User: The target is the LUD domain-containing protein from Bacteroidales.

Target sequence: MSSKDEILTAIRQNTVQRYEYPDWEIKATVYPDKISRFCEISQFVGGKAVVLQEAEDINDIIRSHFPEARKIASQMEEITCATIRPDTLAEAQELDGTDVAVVEGAFGVAENGAVWIPQNVKHKALYFIAEALVIVLDRHSLVHNMQEAYELLAGQTYPFGTFISGPSKTADIEQALVMGAHGACTCLVILK

Starting minibinder sequence: MSLLEKGALLVYSNLQSILSKHGIFLFSMIHEIEREPDHIKEKYAIRDKEGNRYNIYADIDPGNIAASFTDEDDEPIAEYTLKDLLNQ

Predicted complex (target, then binder):
Amino acid sequence: MSSKDEILTAIRQNTVQRYEYPDWEIKATVYPDKISRFCEISQFVGGKAVVLQEAEDINDIIRSHFPEARKIASQMEEITCATIRPDTLAEAQELDGTDVAVVEGAFGVAENGAVWIPQNVKHKALYFIAEALVIVLDRHSLVHNMQEAYELLAGQTYPFGTFISGPSKTADIEQALVMGAHGACTCLVILK
Amino acid sequence: MSLLEKGALLVYSNLQSILSKHGIFLFSMIHEIEREPDHIKEKYAIRDKEGNRYNIYADIDPGNIAASFTDEDDEPIAEYTLKDLLNQ
Repeated sequence: MSSKDEILTAIRQNTVQRYEYPDWEIKATVYPDKISRFCEISQFVGGKAVVLQEAEDINDIIRSHFPEARKIASQMEEITCATIRPDTLAEAQELDGTDVAVVEGAFGVAENGAVWIPQNVKHKALYFIAEALVIVLDRHSLVHNMQEAYELLAGQTYPFGTFISGPSKTADIEQALVMGAHGACTCLVILK
Repeated sequence: MSLLEKGALLVYSNLQSILSKHGIFLFSMIHEIEREPDHIKEKYAIRDKEGNRYNIYADIDPGNIAASFTDEDDEPIAEYTLKDLLNQ
């Protein structure tokens, strides 16, 4: 009994260690034009961002960028070019062969071109399994840096969310089966 | 920001240092987050220009962090404590 208590004490000392974070600030970059920066960095990381003009229809933009797409998955009601509503599918594997997924982003980050997407569809595989990912994002949602991004997330609880910045894989689609390690071959952000 | 968000930001601020020590200077990533009231779990899925894949995992508690840099099979390459991340 006493040697067990000694062992548990040692484990506690090595397992539970409380630190007060020192009083430090990570330098946070700000940009005079977040939209221009976001579009610039999106191209640098291998994606693309376009600003939707007043007279443009988002469905026309999608069709013009992906004229060969046959299977277009989206839960967004305004995406009328969608051929599939992915939440109607019982199994995530039924998303295999999707040409374009169109999803809603919550906010974007100018410093790195990332878009925050809290899980807003039944099958999180939708974000990663398609040949192309289209993210629809309010242009006024952009924050400067990841410090501001984490400030927006503070106090929230969610089972899953993701920051996506550009396409995250090589063009080898045969390896798209590993969730979270693969992304779309093409990534387009539409800033509406 | 709470201690959770400060810890997550500390991991993010160390990504370039971690990856560059292993010759990874240009990369793309997917950054996945699961948030509970007192805990954040993060995964950074990294792909370099040659197509090699790596992961960085982080478990973030109030005032504590454990992070692991792995290959595509999740074999550990390096591990980091909060102290390690603060000393970068």

Reply: All structures and binding outcomes here are computed predictions, not measurements.

User: What does the first step, L26Q in a binder loop, do?

Reply: It is predicted to boost binding. L26 has no lasting contact with the target, whereas Q26 rests against target F44 and hydrogen-bonds to its backbone. The amide probably helps by supplying a polar link that leucine cannot make. This variant becomes the parent, the design that further mutations build on and are compared with.

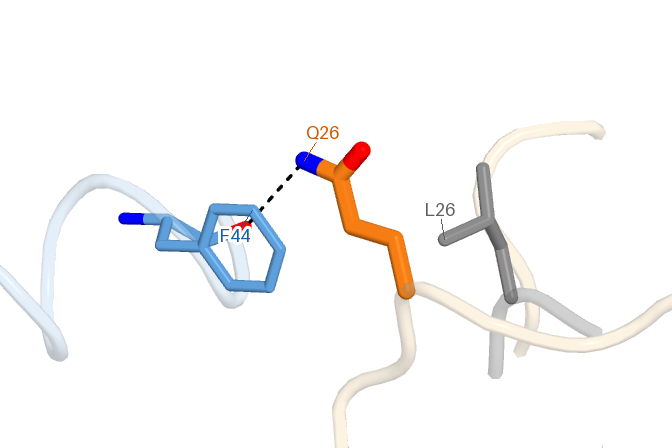
L26Q beside target F44, with the old side chain gray, the new one orange and target residues blue. Only one of the repeated predictions is pictured each time, with dashes for its possible hydrogen bonds; the description keeps to bonds found in a majority of the models.

User: What about A58G, in the binder's third strand?

Reply: Predicted binding is essentially unchanged, so the parent stays. A58 only grazes target L8 and I11, and glycine loses that touch, suggesting that the methyl group contributes little.

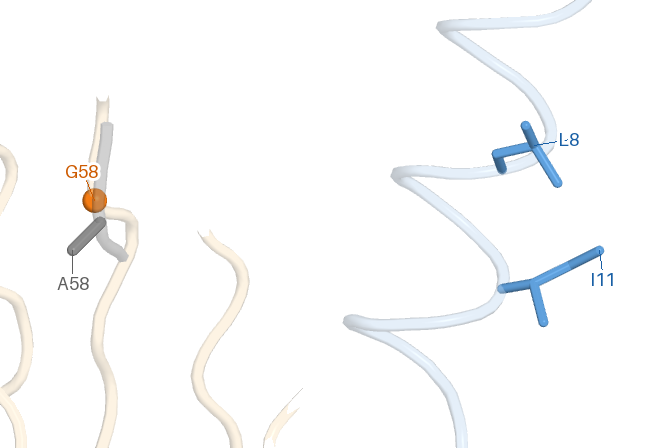
A58G near target L8 and I11.

User: And N64D, in the fourth strand?

Reply: This mutation is predicted to diminish binding and is dropped. N64 hydrogen-bonds to target T15, while D64 forms salt bridges with target R12 and R18. The charges match, but the gain may not repay losses elsewhere, including the bridges from binder E32 and E34 to target K4.

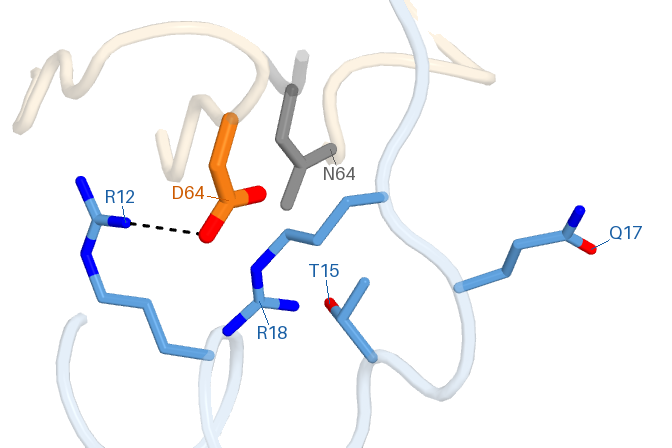
N64D with target R12, T15, Q17 and R18.

User: How does D61E, in the third strand, fare?

Reply: It diminishes predicted binding, so D61 stays. Aspartate bridges to both target R12 and R18. Glutamate keeps R12 and a backbone hydrogen bond to target Y21 but loses R18, perhaps because the longer side chain places its charge less well.

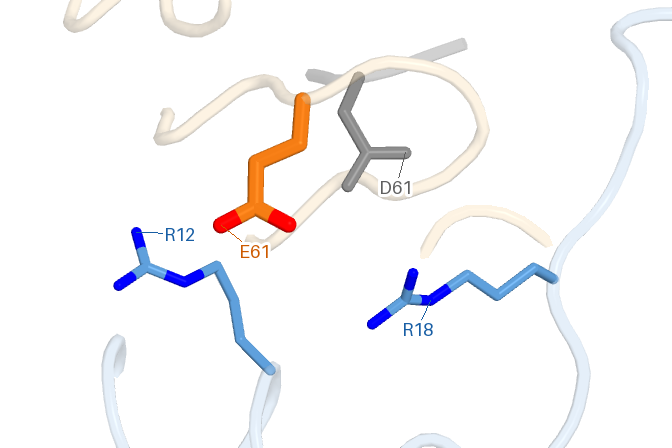
D61E with target R12 and R18.

User: What happens with A66F, in the fourth strand?

Reply: Binding is predicted to stay about level, and the parent is retained. A66 sits against target I11 and T15, whereas the phenyl ring finds no stable partner. Those alanine contacts appear dispensable.

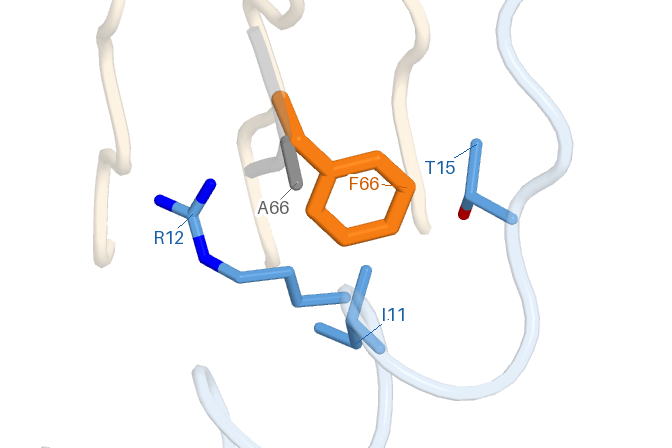
A66F near target I11, R12 and T15.

User: What does I33N do in the first strand?

Reply: It is predicted to diminish binding sharply and is discarded. I33 nestles among target W116, Y150, Y158 and F163. Asparagine keeps the backbone pairing with target G161, still meets W116 and hydrogen-bonds to Y158, but loses Y150 and F163. A polar amide is probably a poor filling for this aromatic pocket.

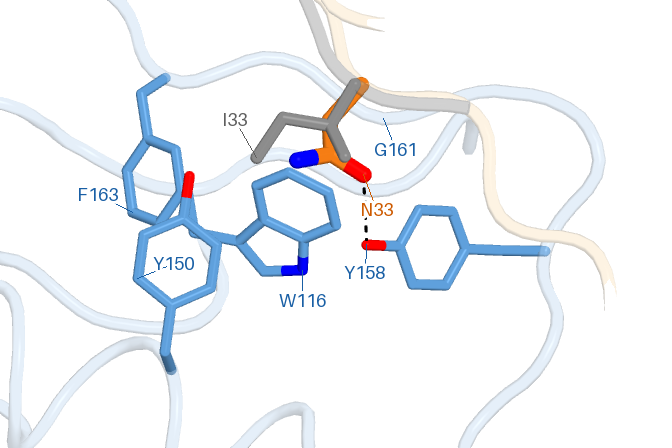
I33N among target W116, Y150, Y158, G161 and F163.

User: And R47Q, in the second strand?

Reply: This step is predicted to boost binding. Both residues lie against target S168, but glutamine adds a hydrogen bond to the backbone of target K169. That bond, and possibly the removal of a positive charge near a lysine, may explain the gain. R47Q joins L26Q in the parent.

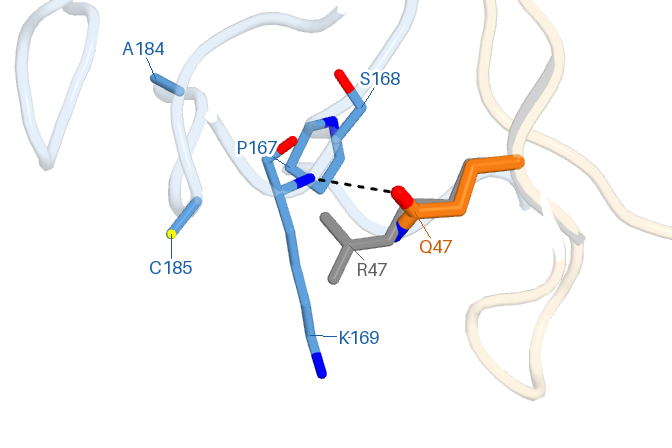
R47Q with target P167, S168 and K169.

User: What about H31F in the first strand with K41Q in the second?

Reply: Together they are predicted to diminish binding, and neither is kept. F31 preserves histidine's backbone pairing with target F163 and gains contact with target M146 and T162, while Q41 meets target L8 as lysine does. These contacts do not explain the decline, and either mutation could be responsible.

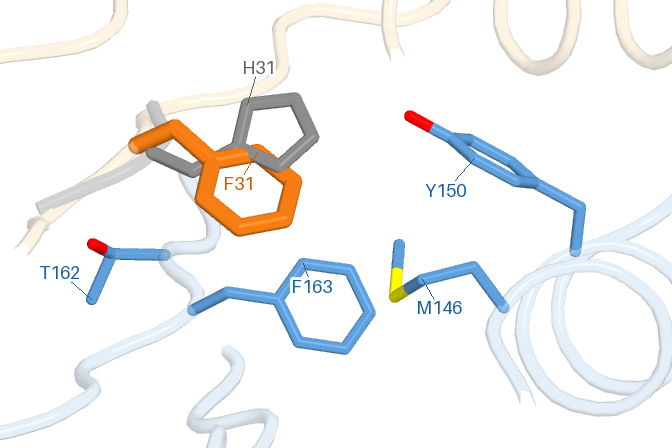
H31F with target M146, Y150, T162 and F163.

User: And H31Y with R35L, both in the first strand?

Reply: Predicted binding is greatly diminished, so the parent stands. Y31 adds contact with target M146 and a hydrogen bond to target Y150. However, L35 gives up arginine's hydrogen bond to the backbone of target Q156 and only brushes target L153, and binder Q26 loses its bond to target F44. The losses may outweigh the gains, though the mutations' effects cannot be separated.

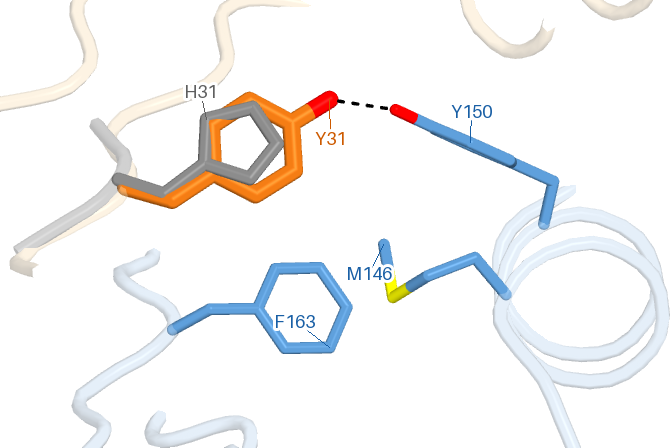
H31Y with target M146, Y150 and F163.

User: What do L9A and Y12F do in the first helix?

Reply: The pair is predicted to diminish binding severely and is dropped. L9 fits against target I26, M146, Q147 and Y150, which alanine scarcely reaches. F12 stays against M146 but lacks the hydroxyl, losing tyrosine's hydrogen bond to target N112 and its contact with target E111. Both the thinner packing and the missing bond could contribute.

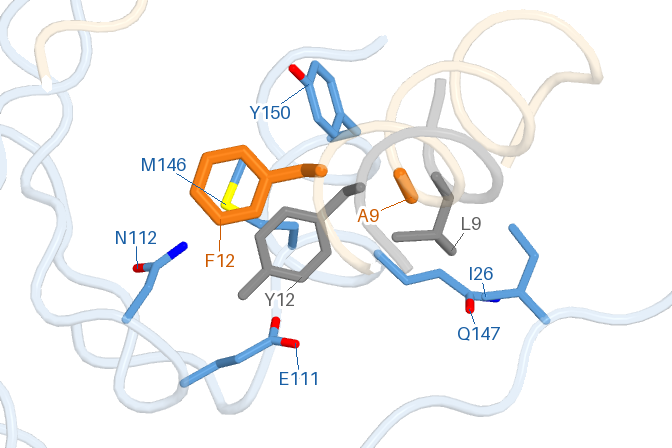
L9A and Y12F with target I26, E111, N112, M146, Q147 and Y150.

User: How about A8I in that helix with G63I in a loop?

Reply: This combination diminishes predicted binding and is set aside. I8 touches target Y150 as alanine does. Where G63 skims the target, I63 leans on target R18 and pairs with the backbone of target Y19. Binder E5 and E42 lose their contacts with Y150, which may offset that gain.

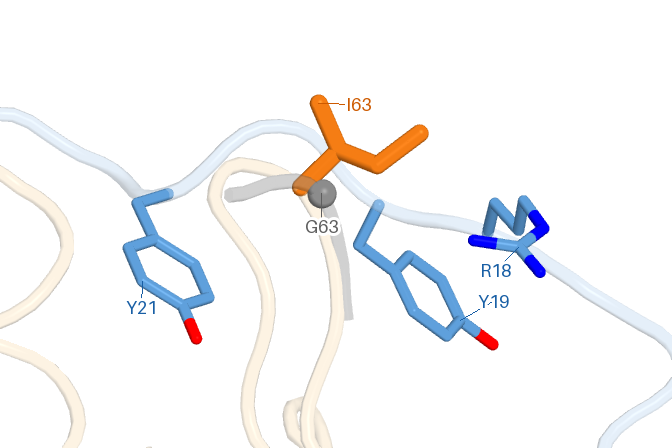
G63I with target R18, Y19 and Y21.

User: What does A45G do in the second strand?

Reply: It is predicted to diminish binding, so it is not kept. Alanine's faint contact with target H182 disappears. That seems too little to explain the result, but glycine's flexibility may also loosen the strand.

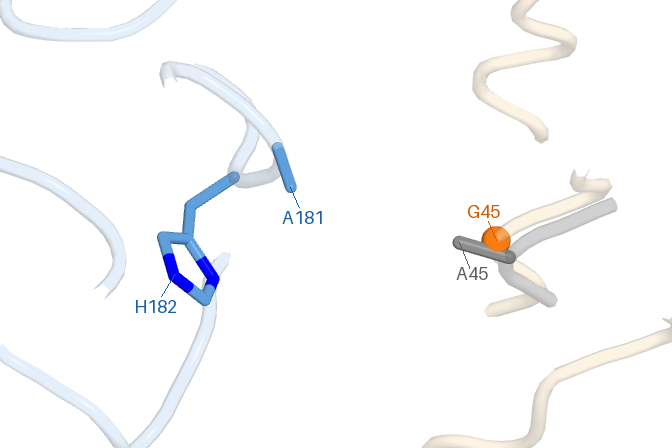
A45G near target A181 and H182.

User: And A8M with A45S?

Reply: This step is predicted to boost binding strongly, and both mutations enter the parent. M8 meets target Y150 with a longer, flexible side chain, while position 45 trades a light touch on target H182 for one on target G180 and A181. Binder M1 and Y44 gain contacts with Y150, although binder I33 loses its own. A better fit around that tyrosine is plausible, but neither mutation can take the credit alone.

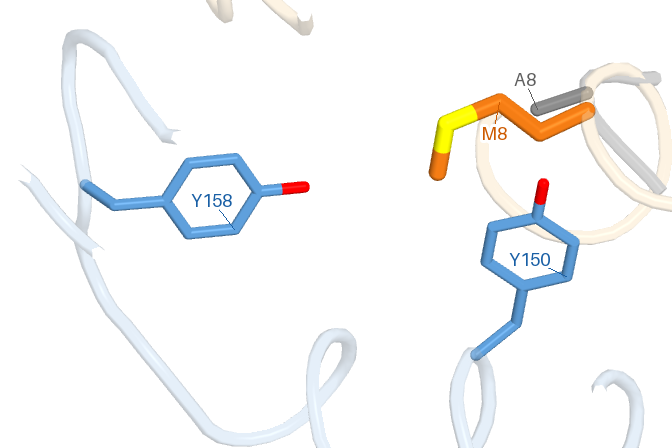
A8M with target Y150 and Y158, the old binder laid onto the new pose.

User: What about L3V, in the first helix, with H31N?

Reply: Predicted binding hardly moves, and the parent stays. The binder shifts, and V3 reaches target Y19 where L3 has no regular partner. N31 keeps the backbone bonds to target T162 and F163 but loses histidine's packing against F163 and its hydrogen bond to target Y150. Gains and losses may cancel.

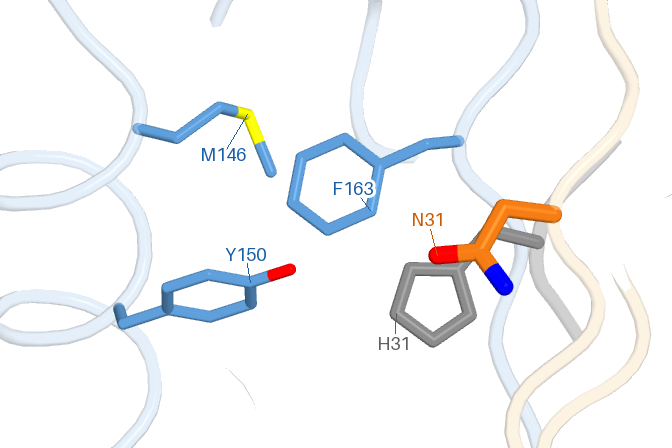
H31N with target M146, Y150 and F163.

User: How does R35V fare?

Reply: It is predicted to diminish binding steeply, so R35 remains. Valine keeps the backbone pairing with target P159 but loses arginine's contact with target Y158. The binder shifts, and its I33 also leaves Y158. The short, branched side chain probably cannot cover that ring.

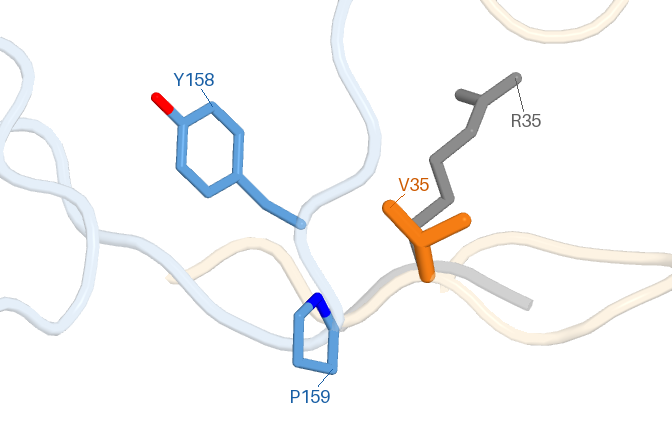
R35V with target Y158 and P159, the old binder laid onto the new pose.

User: What does E32Y do in the first strand?

Reply: Predicted binding diminishes, and the mutation is dropped. E32 lies against target F128 and F160. Tyrosine keeps F128 but leaves F160, reaching target T162 and hydrogen-bonding to the backbone of target G180 and A181. Losing F160 or the negative charge may cost more than these bonds return.

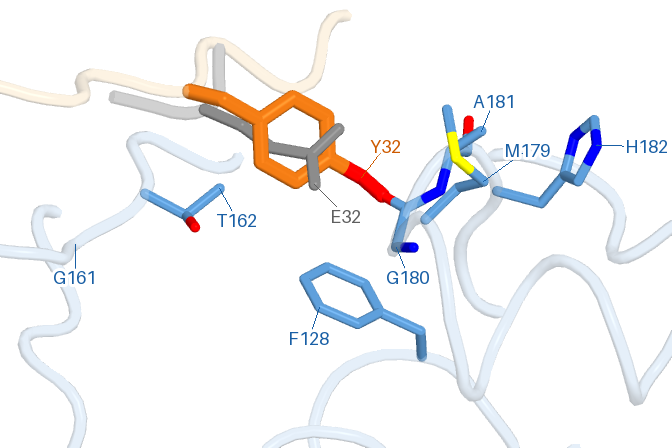
E32Y with target F128, T162, G180 and A181.

User: And Q88W, at the binder's C-terminus?

Reply: It is predicted to diminish binding, so Q88 stays. Neither residue holds a contact with the target, and the scattered changes elsewhere offer no clear explanation.

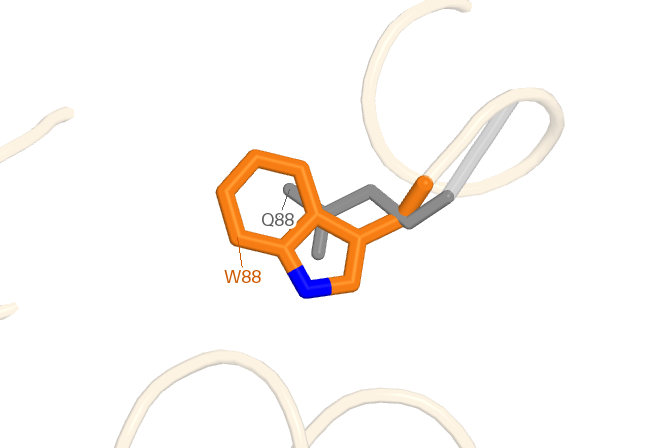
Q88W with the old binder laid onto the new pose and no target residue close enough to draw.

User: What happens with R35I?

Reply: This mutation is predicted to diminish binding and is not adopted. Isoleucine keeps contact with target Y158 and adds target L153, while the backbone pairing moves from target P159 to Y158. Retaining Y158 may be why it costs less than valine, but arginine's length and polar tip seem to suit the site better.

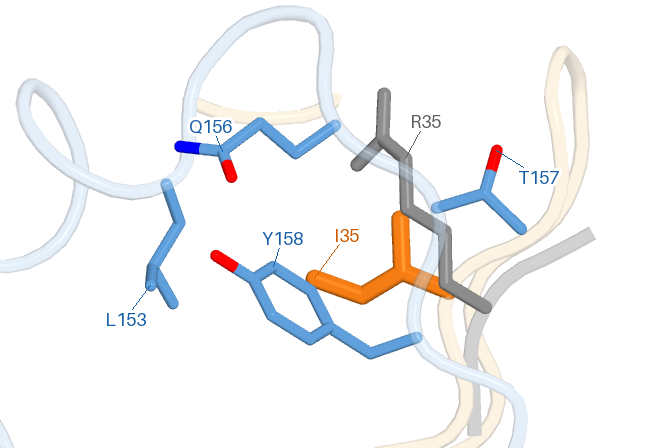
R35I with target L153, Q156, T157 and Y158, the old binder laid onto the new pose.

User: Which design ranks best overall?

Reply: The parent carrying A8M, L26Q, A45S and R47Q. Together these mutations are predicted to boost binding greatly over the start, and the interface is modelled with confidence.

Final sequence: MSLLEKGMLLVYSNLQSILSKHGIFQFSMIHEIEREPDHIKEKYSIQDKEGNRYNIYADIDPGNIAASFTDEDDEPIAEYTLKDLLNQ

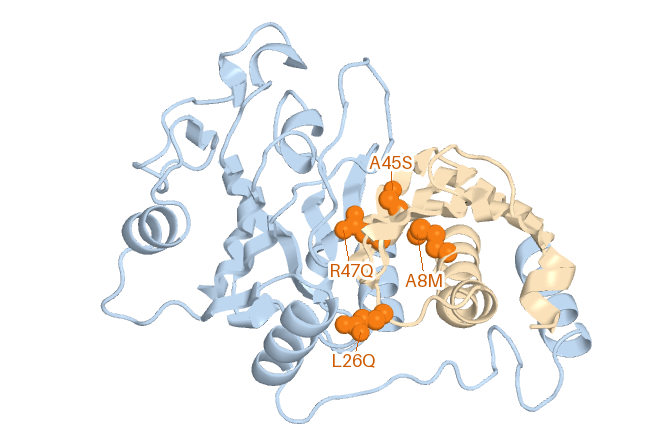
The whole final complex, with the target pale blue, the binder pale orange and side chains that differ from the start as orange spheres.

User: What does this target want from a binder?

Reply: The predictions favor a strand that pairs with the target's backbone, joining binder M29, H31, I33 and R35 to target S165, F163, G161 and P159, respectively. Along it, they favor hydrophobic I33 in the aromatic pocket, long R35 against target Y158, and glutamate over tyrosine at position 32.

On the binder's first helix, they favor nonpolar M8 and L9 against target Y150, and Y12 hydrogen-bonding to target E111 and N112. Support for these residues, as for binder S45, comes from paired mutations. Glutamines at binder positions 26 and 47 each help as single mutations, probably by bonding to the target's backbone at F44 and K169.

The predictions disfavor asparagine at binder position 33, branched hydrophobic residues at 35, glycine at 45, glutamate at 61, aspartate at 64, tryptophan at 88 and, less certainly, phenylalanine or tyrosine at 31. They also suggest judging each new contact against what it displaces.